Antibody Fv mutants against ribosomal protein bL25

The target is large ribosomal subunit protein bL25 from Buchnera aphidicola subsp. Acyrthosiphon pisum.

Target sequence: MLTLQAETRKEKGTGFSRRLRIHNKFPAVLYGVKKTEILLILDHNTTFNLQKKIEFYKENLLLCVQDKKYKVKVQAIQRHSFKSKLLHIDFLYVE

Starting Fv, numbered sequentially along its heavy (H:) and light (L:) chains: VH: QVQLVQSGAEVKKPGASVKVSCKAFGYTSTNKFDHWVRQAPGQGLEWVGWINLDYGITNYAQKFQGRVTMTRDTSISTAYMELSRLRSDDTAVYYCARITGKYSPLEIWGQGTMVTVSS VL: DIQMTQSPSSVSASVGDRVTIACRASESISKRLNWYQQRPGKAPQLLIYAASKLQSGVPSRFSGSGSGTDFTLTINSLQPEDFATYYCQQDVEIEFTFGGGTKLEIK

Folding the sequences together gives this model.
């Protein structure tokens, strides 16, 4: 099972997201039916290398947020139209 | 028994678009990936991309970014590949193929759709 | 991306011969290599997955071996229906890549 490390965030919006990307990070979100929504920050290069593997999309992932671990699945992904860059990921709770 | 049936041959002019369909018969998995692979006359196999049939997530080969769009209609078990701004070197047989189960080989193939791009 | 190199590009052989086809990956793919057979005018068919596992219905005269970067497909007693083109393919990365193919022709 592939594992991602993530930080929480409170910040939103285009300016914050742009600043994250300058620092080789990008925003994500974890949600699900009747589950707490968590706003996340991911490291770009680490995540980009993991998502090159088909298991990233085919199987469940382990998302580590500080001391908590969530079994998740990729629900949606936004990529740059012509650069090899990730812009945003939606994760869905599994279970 | 599982079967993939593709739409019929197409003849297009340069600059046009083509949309090929791939309908699945004989199994009911909703969490499958539909891959597209093409083969120009006398040439080898070239992977175009895949679509996750459950969520609609796509991945395209870098070569096709900006020109290919893959969609699906789960109500009729059909995946689609649309290629725009066609060039003569897009002339090929286009196959759909699917992975099933735990491993990722392209286990099930459609019969292929010949797309000819000529002026 | 991971480049796959097949050799030879073609081979001539007789019924009953033993044939070996090579495939090399530009970086380690562990055992994540698949082999396909394509007869003229037909769609490809899966022969071998995970480097060495035979797909259901594939005759035991076919075998695959290798790990890392170097892989082989062996046909131990060539039959008339085996004259086809063979492709290797890696499934480690989401951008699948195929070898250039090896055409097996009757001598």
């Amino acid at each position: 099972m592939l594992t991602l490390q993530a930080e929480t965030r409170k910040e939103k919006g285009t300016g914050f997201s742009r600043r994250l990307r300058i620092h080789n990070k990008f925003p994500a979100v974890l949600y699900g039916v009747k589950k707490t929504e968590i706003l996340l920050i991911l490291d770009h290069n680490t995540t980009f290398n993991l998502q090159k593997k088909i298991e990233f999309y085919k199987e469940n992932l382990l998302l580590c947020v500080q001391d908590k671990k969530y079994k998740v699945k990729v629900q949606a992904i936004q990529r740059h139209s012509f650069k090899s860059k990730l812009l945003h990921i939606d994760f869905l709770y599994v279970e | 028994q599982v079967q993939l049936v593709q739409s019929g041959a197409e003849v297009k002019k340069p600059g046009a678009s083509v949309k090929v369909s791939c309908k699945a018969f004989g199994y009911t998995s909703t969490n499958k990936f539909d891959h597209w692979v093409r083969q120009a006359p006398g040439q080898g196999l070239e992977w175009v991309g895949w679509i996750n049939l459950d969520y609609g997530i796509t991945n395209y080969a870098q070569k096709f970014q900006g020109r290919v769009t893959m969609t699906r209609d789960t109500s009729i078990s059909t995946a689609y590949m649309e290629l725009s701004r066609l060039r003569s070197d897009d002339t090929a047989v286009y196959y759909c193929a699917r992975i099933t189960g735990k491993y990722s080989p392209l286990e099930i193939w459609g019969q292929g759709t010949m797309v000819t791009v000529s002026s | 991306d991971i480049q796959m190199t097949q050799s030879p590009s073609s081979v001539s052989a007789s019924v009953g011969d033993r044939v070996t086809i090579a495939c090399r990956a530009s970086e380690s793919i562990s055992k994540r290599l698949n082999w396909y057979q394509q007869r003229p005018g037909k769609a490809p068919q899966l022969l071998i997955y995970a480097a060495s596992k035979l797909q259901s219905g594939v005759p035991s005269r076919f075998s695959g071996s290798g790990s890392g970067t170097d892989f082989t497909l062996t046909i131990n007693s060539l039959q008339p229906e085996d004259f086809a083109t063979y492709y290797c393919q890696q499934d480690v990365e989401i951008e699948f890549t195929f070898g250039g193919g090896t055409k097996l022709e009757i001598k």

Every structure and binding effect here is a computer prediction, not a measurement.

1. Mutating N to W at position H:52, in CDR-H2, gives a predicted loss. The asparagine only grazes target Y57, whereas the tryptophan packs against it. Nearby H:I57, however, loses target Y57 and V74 while picking up I77, so the large ring may be displacing a useful neighbour. New hydrogen bonds from H:N59 and H:Q62 do not compensate, and the starting Fv remains the parent sequence.

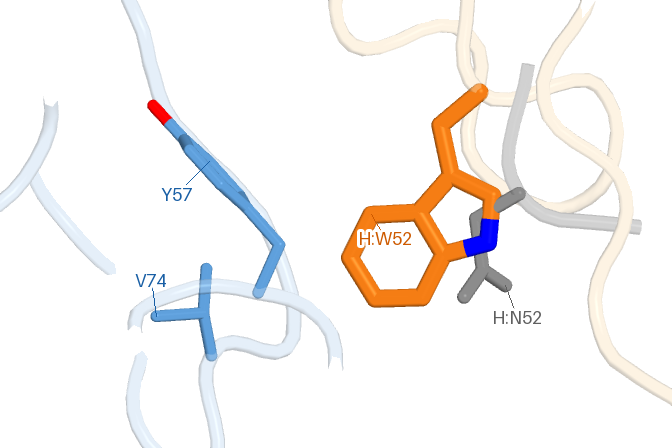
N to W at position H:52, with the old side chain in gray, the new one in orange and target Y57 and V74 in blue. Here and below, any dashes link polar atoms that lie close in one sampled model; only those that persist from model to model count as bonds in the text.

2. This mutant combines I to S at position H:57, K to W at H:102, S to W at H:104 and E to G at L:93, and is predicted to bind far worse. In the parent sequence, H:I57 lies against target Y57 and V74 to A76, while H:K102 and H:S104 in CDR-H3 hydrogen-bond to target K58. L:E93 only brushes target K52. The mutant cannot be placed reliably on the target. Lost hydrophobic packing and crowding by the tryptophans are both plausible causes, and all four mutations are dropped.

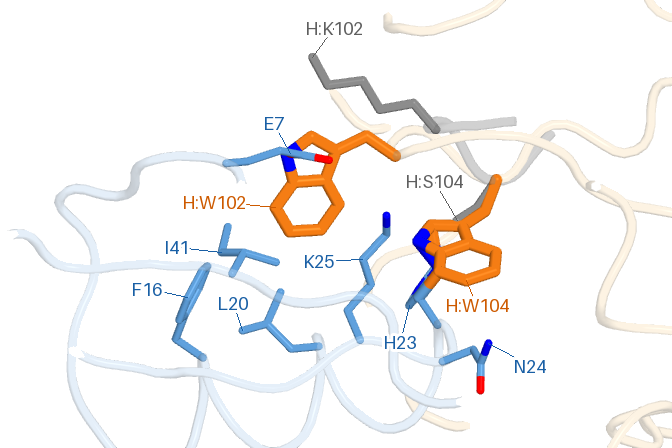
K to W at position H:102 and S to W at H:104, with the parent overlaid on the mutant's pose near target F16, L20, H23 and K25.

3. With I to Y at position L:94, in CDR-L3, predicted binding is essentially unchanged. Isoleucine touches target Q51 to I54 and Y57. Tyrosine reaches only target Q51 and K52, but keeps the main-chain hydrogen bond with K52. H:G101 and H:Y103 lose their bonds to target K58, perhaps offset by new heavy-chain bonds to target Y57, S81 and S84. The parent sequence stays as it is.

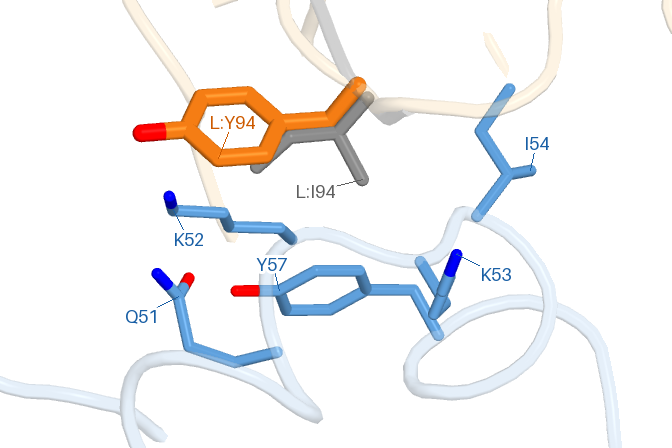
I to Y at position L:94, beside target Q51 to I54 and Y57.

4. The modelled interface improves with I to L at position L:94. Leucine keeps the backbone bond and packing with target K52 but touches less of the surrounding surface, so local contacts do not explain the gain. Its different branching may let the Fv settle better, since H:I57 now reaches target I77 and framework H:Q65 meets target F82. This mutant becomes the parent sequence.

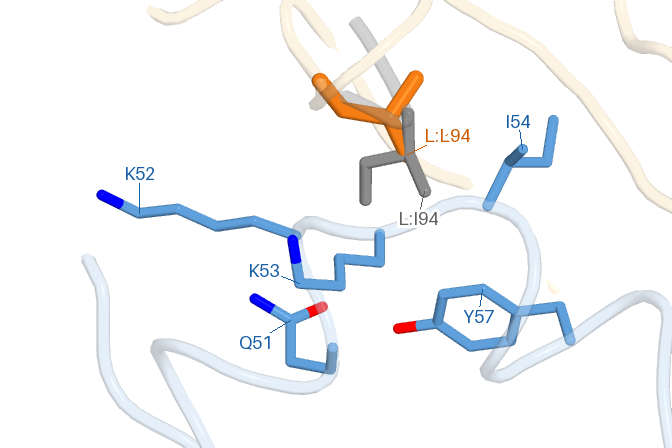
I to L at position L:94, with target Q51 to I54 and Y57.

5. Pairing N to Y at position H:31 with L to Q at L:94 leaves predicted binding about the same. In CDR-H1, the asparagine hardly reaches target K58 and the tyrosine finds no lasting partner. L:Q94 retains the backbone bond to target K52 and lies against K52 and I54, suggesting that a neutral polar side chain can fit here. Heavy-chain contacts shift, with packing lost at target I77 and F82 and gained at Y57. Neither mutation is kept.

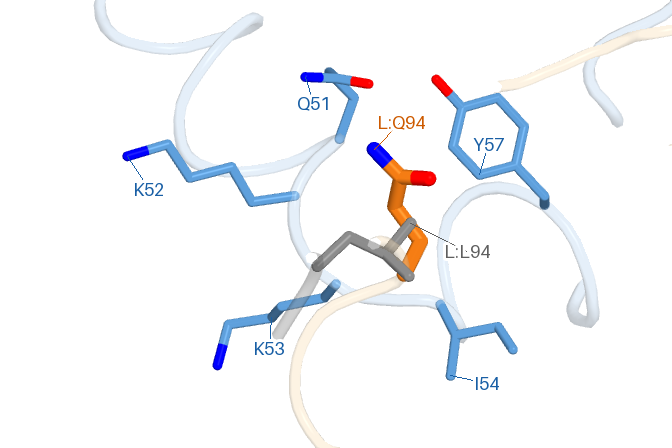
L to Q at position L:94, alongside target Q51 to I54 and Y57.

6. K to Y at position H:102 together with L to F at L:94 produces a large predicted loss. The original residues bond through their backbones to target K58 and K52, respectively, and the mutant has no dependable pose to compare. Because tyrosine is tolerated at L:94 in mutant 3, ring size there is an incomplete explanation. The CDR-H3 mutation, or the combination, may be responsible. The parent sequence is retained.

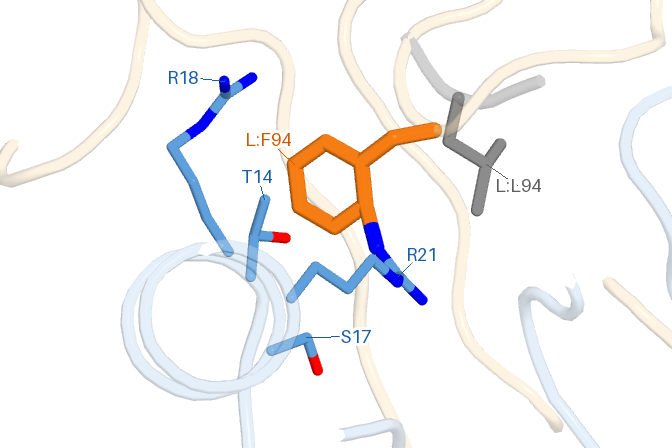
L to F at position L:94, with the parent overlaid on the mutant's pose near target T14, S17, R18 and R21.

7. With Y to N at position H:55 and I to D at H:99, the Fv is predicted to bind far better. In CDR-H3, H:I99 only skims target I54 and K58, whereas aspartate forms a salt bridge with K58. In CDR-H2, H:N55 gives up the tyrosine's hydrogen bond to target K73 and most of its contact with Q75. H:K102 also loses its backbone bond to target K58. Giving that lysine a countercharge is the likeliest source of the gain, although neither mutation is tested alone. Both enter the parent sequence.

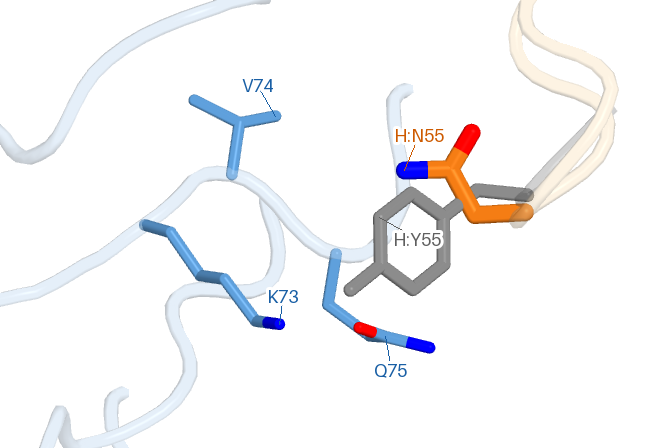
Y to N at position H:55, beside target K73, V74 and Q75.

8. N to S at position H:31, D to N at H:34, P to A at H:105 and E to M at L:93 together yield a slight predicted gain. The heavy-chain positions have no stable target contact before or after. At L:93, glutamate rests against target K52, while methionine spans K52 and K53, plausibly suiting the lysines' hydrocarbon stems. L:V92 gains a backbone bond with target I54 and L:L94 reaches target Y57, but the salt bridge from L:R32 to target E55 disappears. No single mutation can be credited, and all four are carried forward.

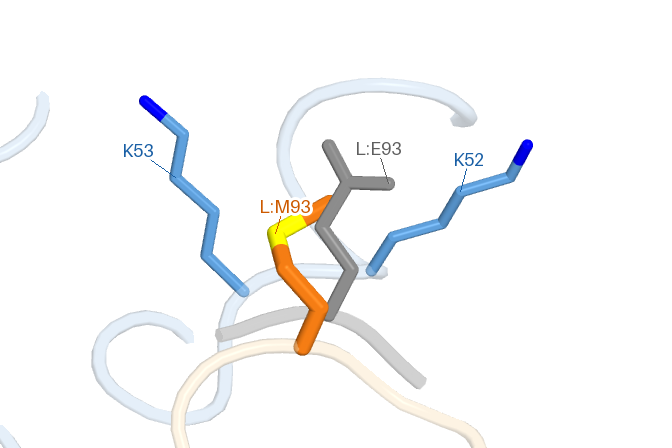
E to M at position L:93, with target K52 and K53.

9. Predicted binding is reduced by V to D at position L:92, in CDR-L3. Aspartate preserves the main-chain bond with target I54 and adds a salt bridge to target K53. Elsewhere, H:Q65 releases target S81 and F82, and H:Y103 loses its bond to target K58. The new charge pair may shift the Fv unfavourably, or fail to repay the cost of shedding water. Valine stays.

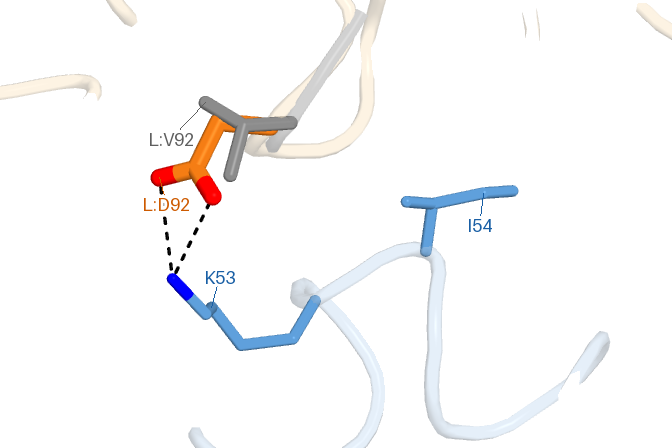
V to D at position L:92, next to target K53 and I54.

10. Changing W to V at position H:50, in CDR-H2, makes little difference to predicted binding. Tryptophan covers target I54 and Y57, and the much smaller valine holds neither. H:N59 gains hydrogen bonds to target Q51 and Y57, and H:T100 gains a backbone bond to target K58, which may balance this and other lost contacts. The parent sequence keeps tryptophan.

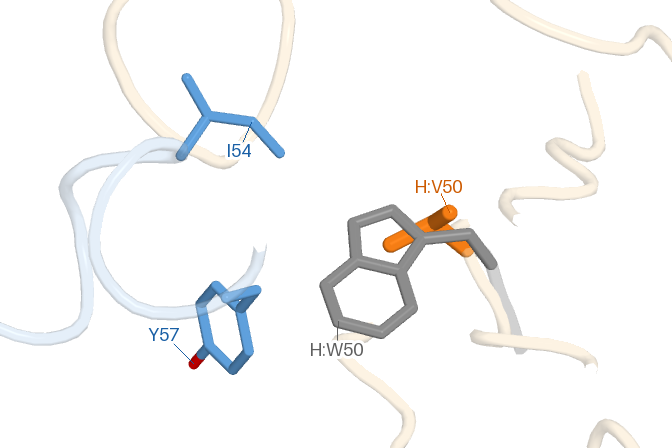
W to V at position H:50, with target I54 and Y57.

11. With D to I at position H:99 and L to I at L:94, both returns to starting residues, the modelled interface deteriorates. The salt bridge to target K58 vanishes, and H:I99 makes no steady contact in its place. L:I94 touches more of the target than leucine, adding Q51 and K53, yet H:Q65 loses target S81 and F82. This agrees with mutants 4 and 7, though the two effects cannot be separated. Neither reversion is kept.

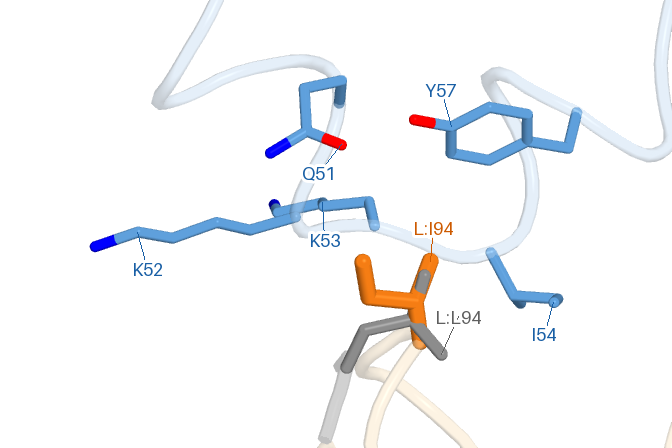
L to I at position L:94, near target Q51 to I54 and Y57.

12. Combining W to I at position H:50 with L to D at L:94 sharply reduces predicted binding. Both parent residues lie against target I54 and Y57, and the mutant's placement is too uncertain to assign contacts. Since valine is tolerated at H:50, a charge beside this hydrophobic patch is the stronger suspect, although weakening both positions together could also matter. The pair is discarded.

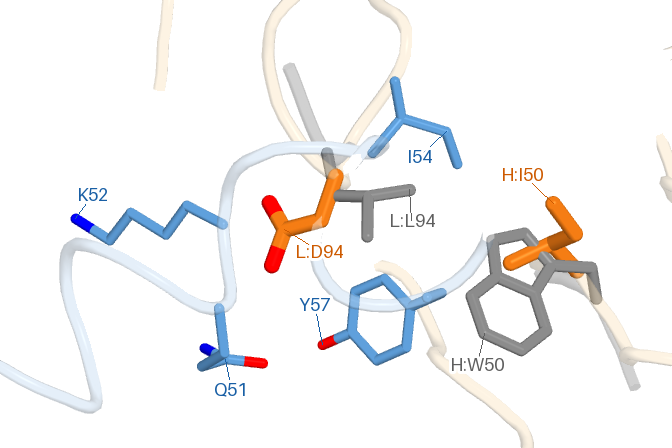
L to D at position L:94 and W to I at H:50, with target Q51, K52, I54 and Y57.

13. A mutant carrying D to N at position H:54, Y to H at H:103, R to Y at L:32 and E to P at L:95 is predicted to bind worse. Of the replaced residues, only H:Y103 has a firm target contact, a backbone bond to K58. That bond is lost with histidine, as is the one from H:G101, and H:F33 leaves target Y57. Altered loop shapes could be responsible, but no individual mutation can be blamed. The parent sequence stands.

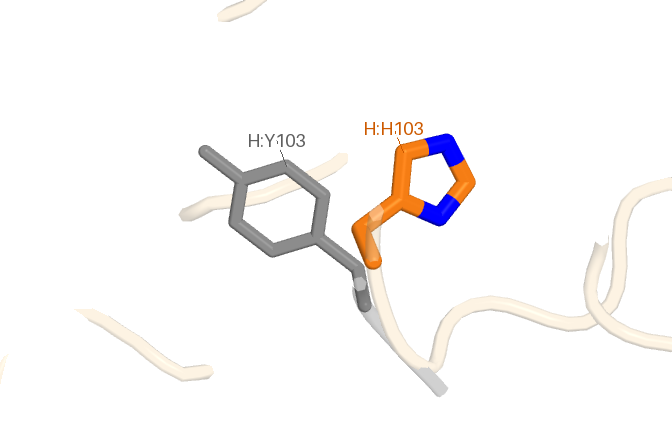
Y to H at position H:103, with no target residue near enough to show.

14. S to A at position H:104, in CDR-H3, leaves predicted binding roughly unchanged. Removing the hydroxyl trades a hydrogen bond to target K58 for packing against target I54, and neighbouring contacts rearrange. The serine may be dispensable because H:D99 still pairs with the lysine. Alanine is not adopted.

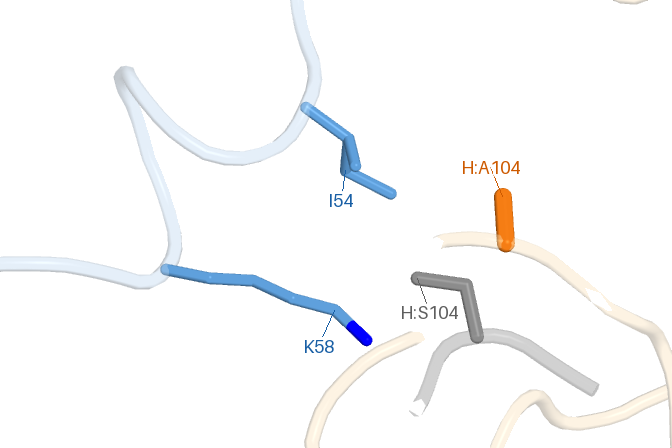
S to A at position H:104, beside target I54 and K58.

15. N to L at position H:34, T to I at H:58, D to I at H:99 and L to I at L:94 give a slight predicted loss. H:34 still has no stable contact, and H:58 keeps its bond to target R79, which uses the backbone. H:I99 packs against target K58 but cannot pair with its charge, while L:I94 adds target K53. H:Q65 again loses target S81 and F82. A restored salt bridge from L:R32 to target E55 may help make the loss milder than in mutant 11. These mutations are not kept.

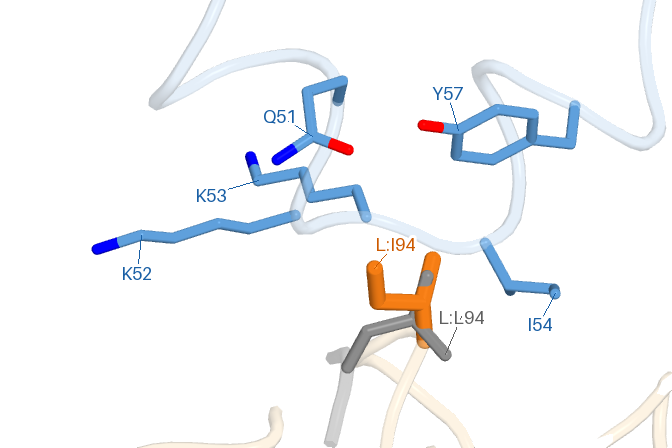
L to I at position L:94, shown with target Q51 to I54 and Y57.

The best design overall is mutant 8, which has a confidently modelled interface and is predicted to bind far better than the starting Fv. It differs from the start by carrying H:S31, H:N34, H:N55, H:D99, H:A105, L:M93 and L:L94.

Final sequence: VH: QVQLVQSGAEVKKPGASVKVSCKAFGYTSTSKFNHWVRQAPGQGLEWVGWINLDNGITNYAQKFQGRVTMTRDTSISTAYMELSRLRSDDTAVYYCARDTGKYSALEIWGQGTMVTVSS VL: DIQMTQSPSSVSASVGDRVTIACRASESISKRLNWYQQRPGKAPQLLIYAASKLQSGVPSRFSGSGSGTDFTLTINSLQPEDFATYYCQQDVMLEFTFGGGTKLEIK

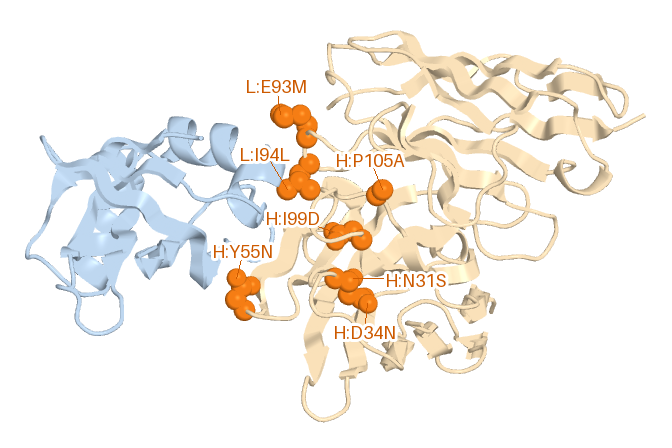
The whole final complex, with the target in pale blue, the binder in pale orange and side chains that differ from the start as orange spheres.

The predictions favor an acidic side chain at H:99 facing target K58, supported by hydrogen bonds from the CDR-H3 backbone. They also favor hydrophobic cover for target I54 and Y57, supplied by H:F33, H:W50, L:L94 and L:F96, although H:50 tolerates valine. H:I57 extends that cover along the target strand from V74 to I77. In CDR-L3, the best model pairs the backbones of L:92 and L:94 with target I54 and K52, and uses uncharged side chains: valine, methionine and leucine at L:92 to L:94. The H:58 backbone and the framework glutamines H:Q62 and H:Q65 hold the target segment from R79 to S84.

The predictions disfavor tryptophan at H:52 and aspartate at L:92, even though each adds a local contact. Aspartate at L:94, serine at H:57, aromatics at H:102 or H:104 and a return to isoleucine at H:99 also look best avoided, though that evidence comes only from combined mutations.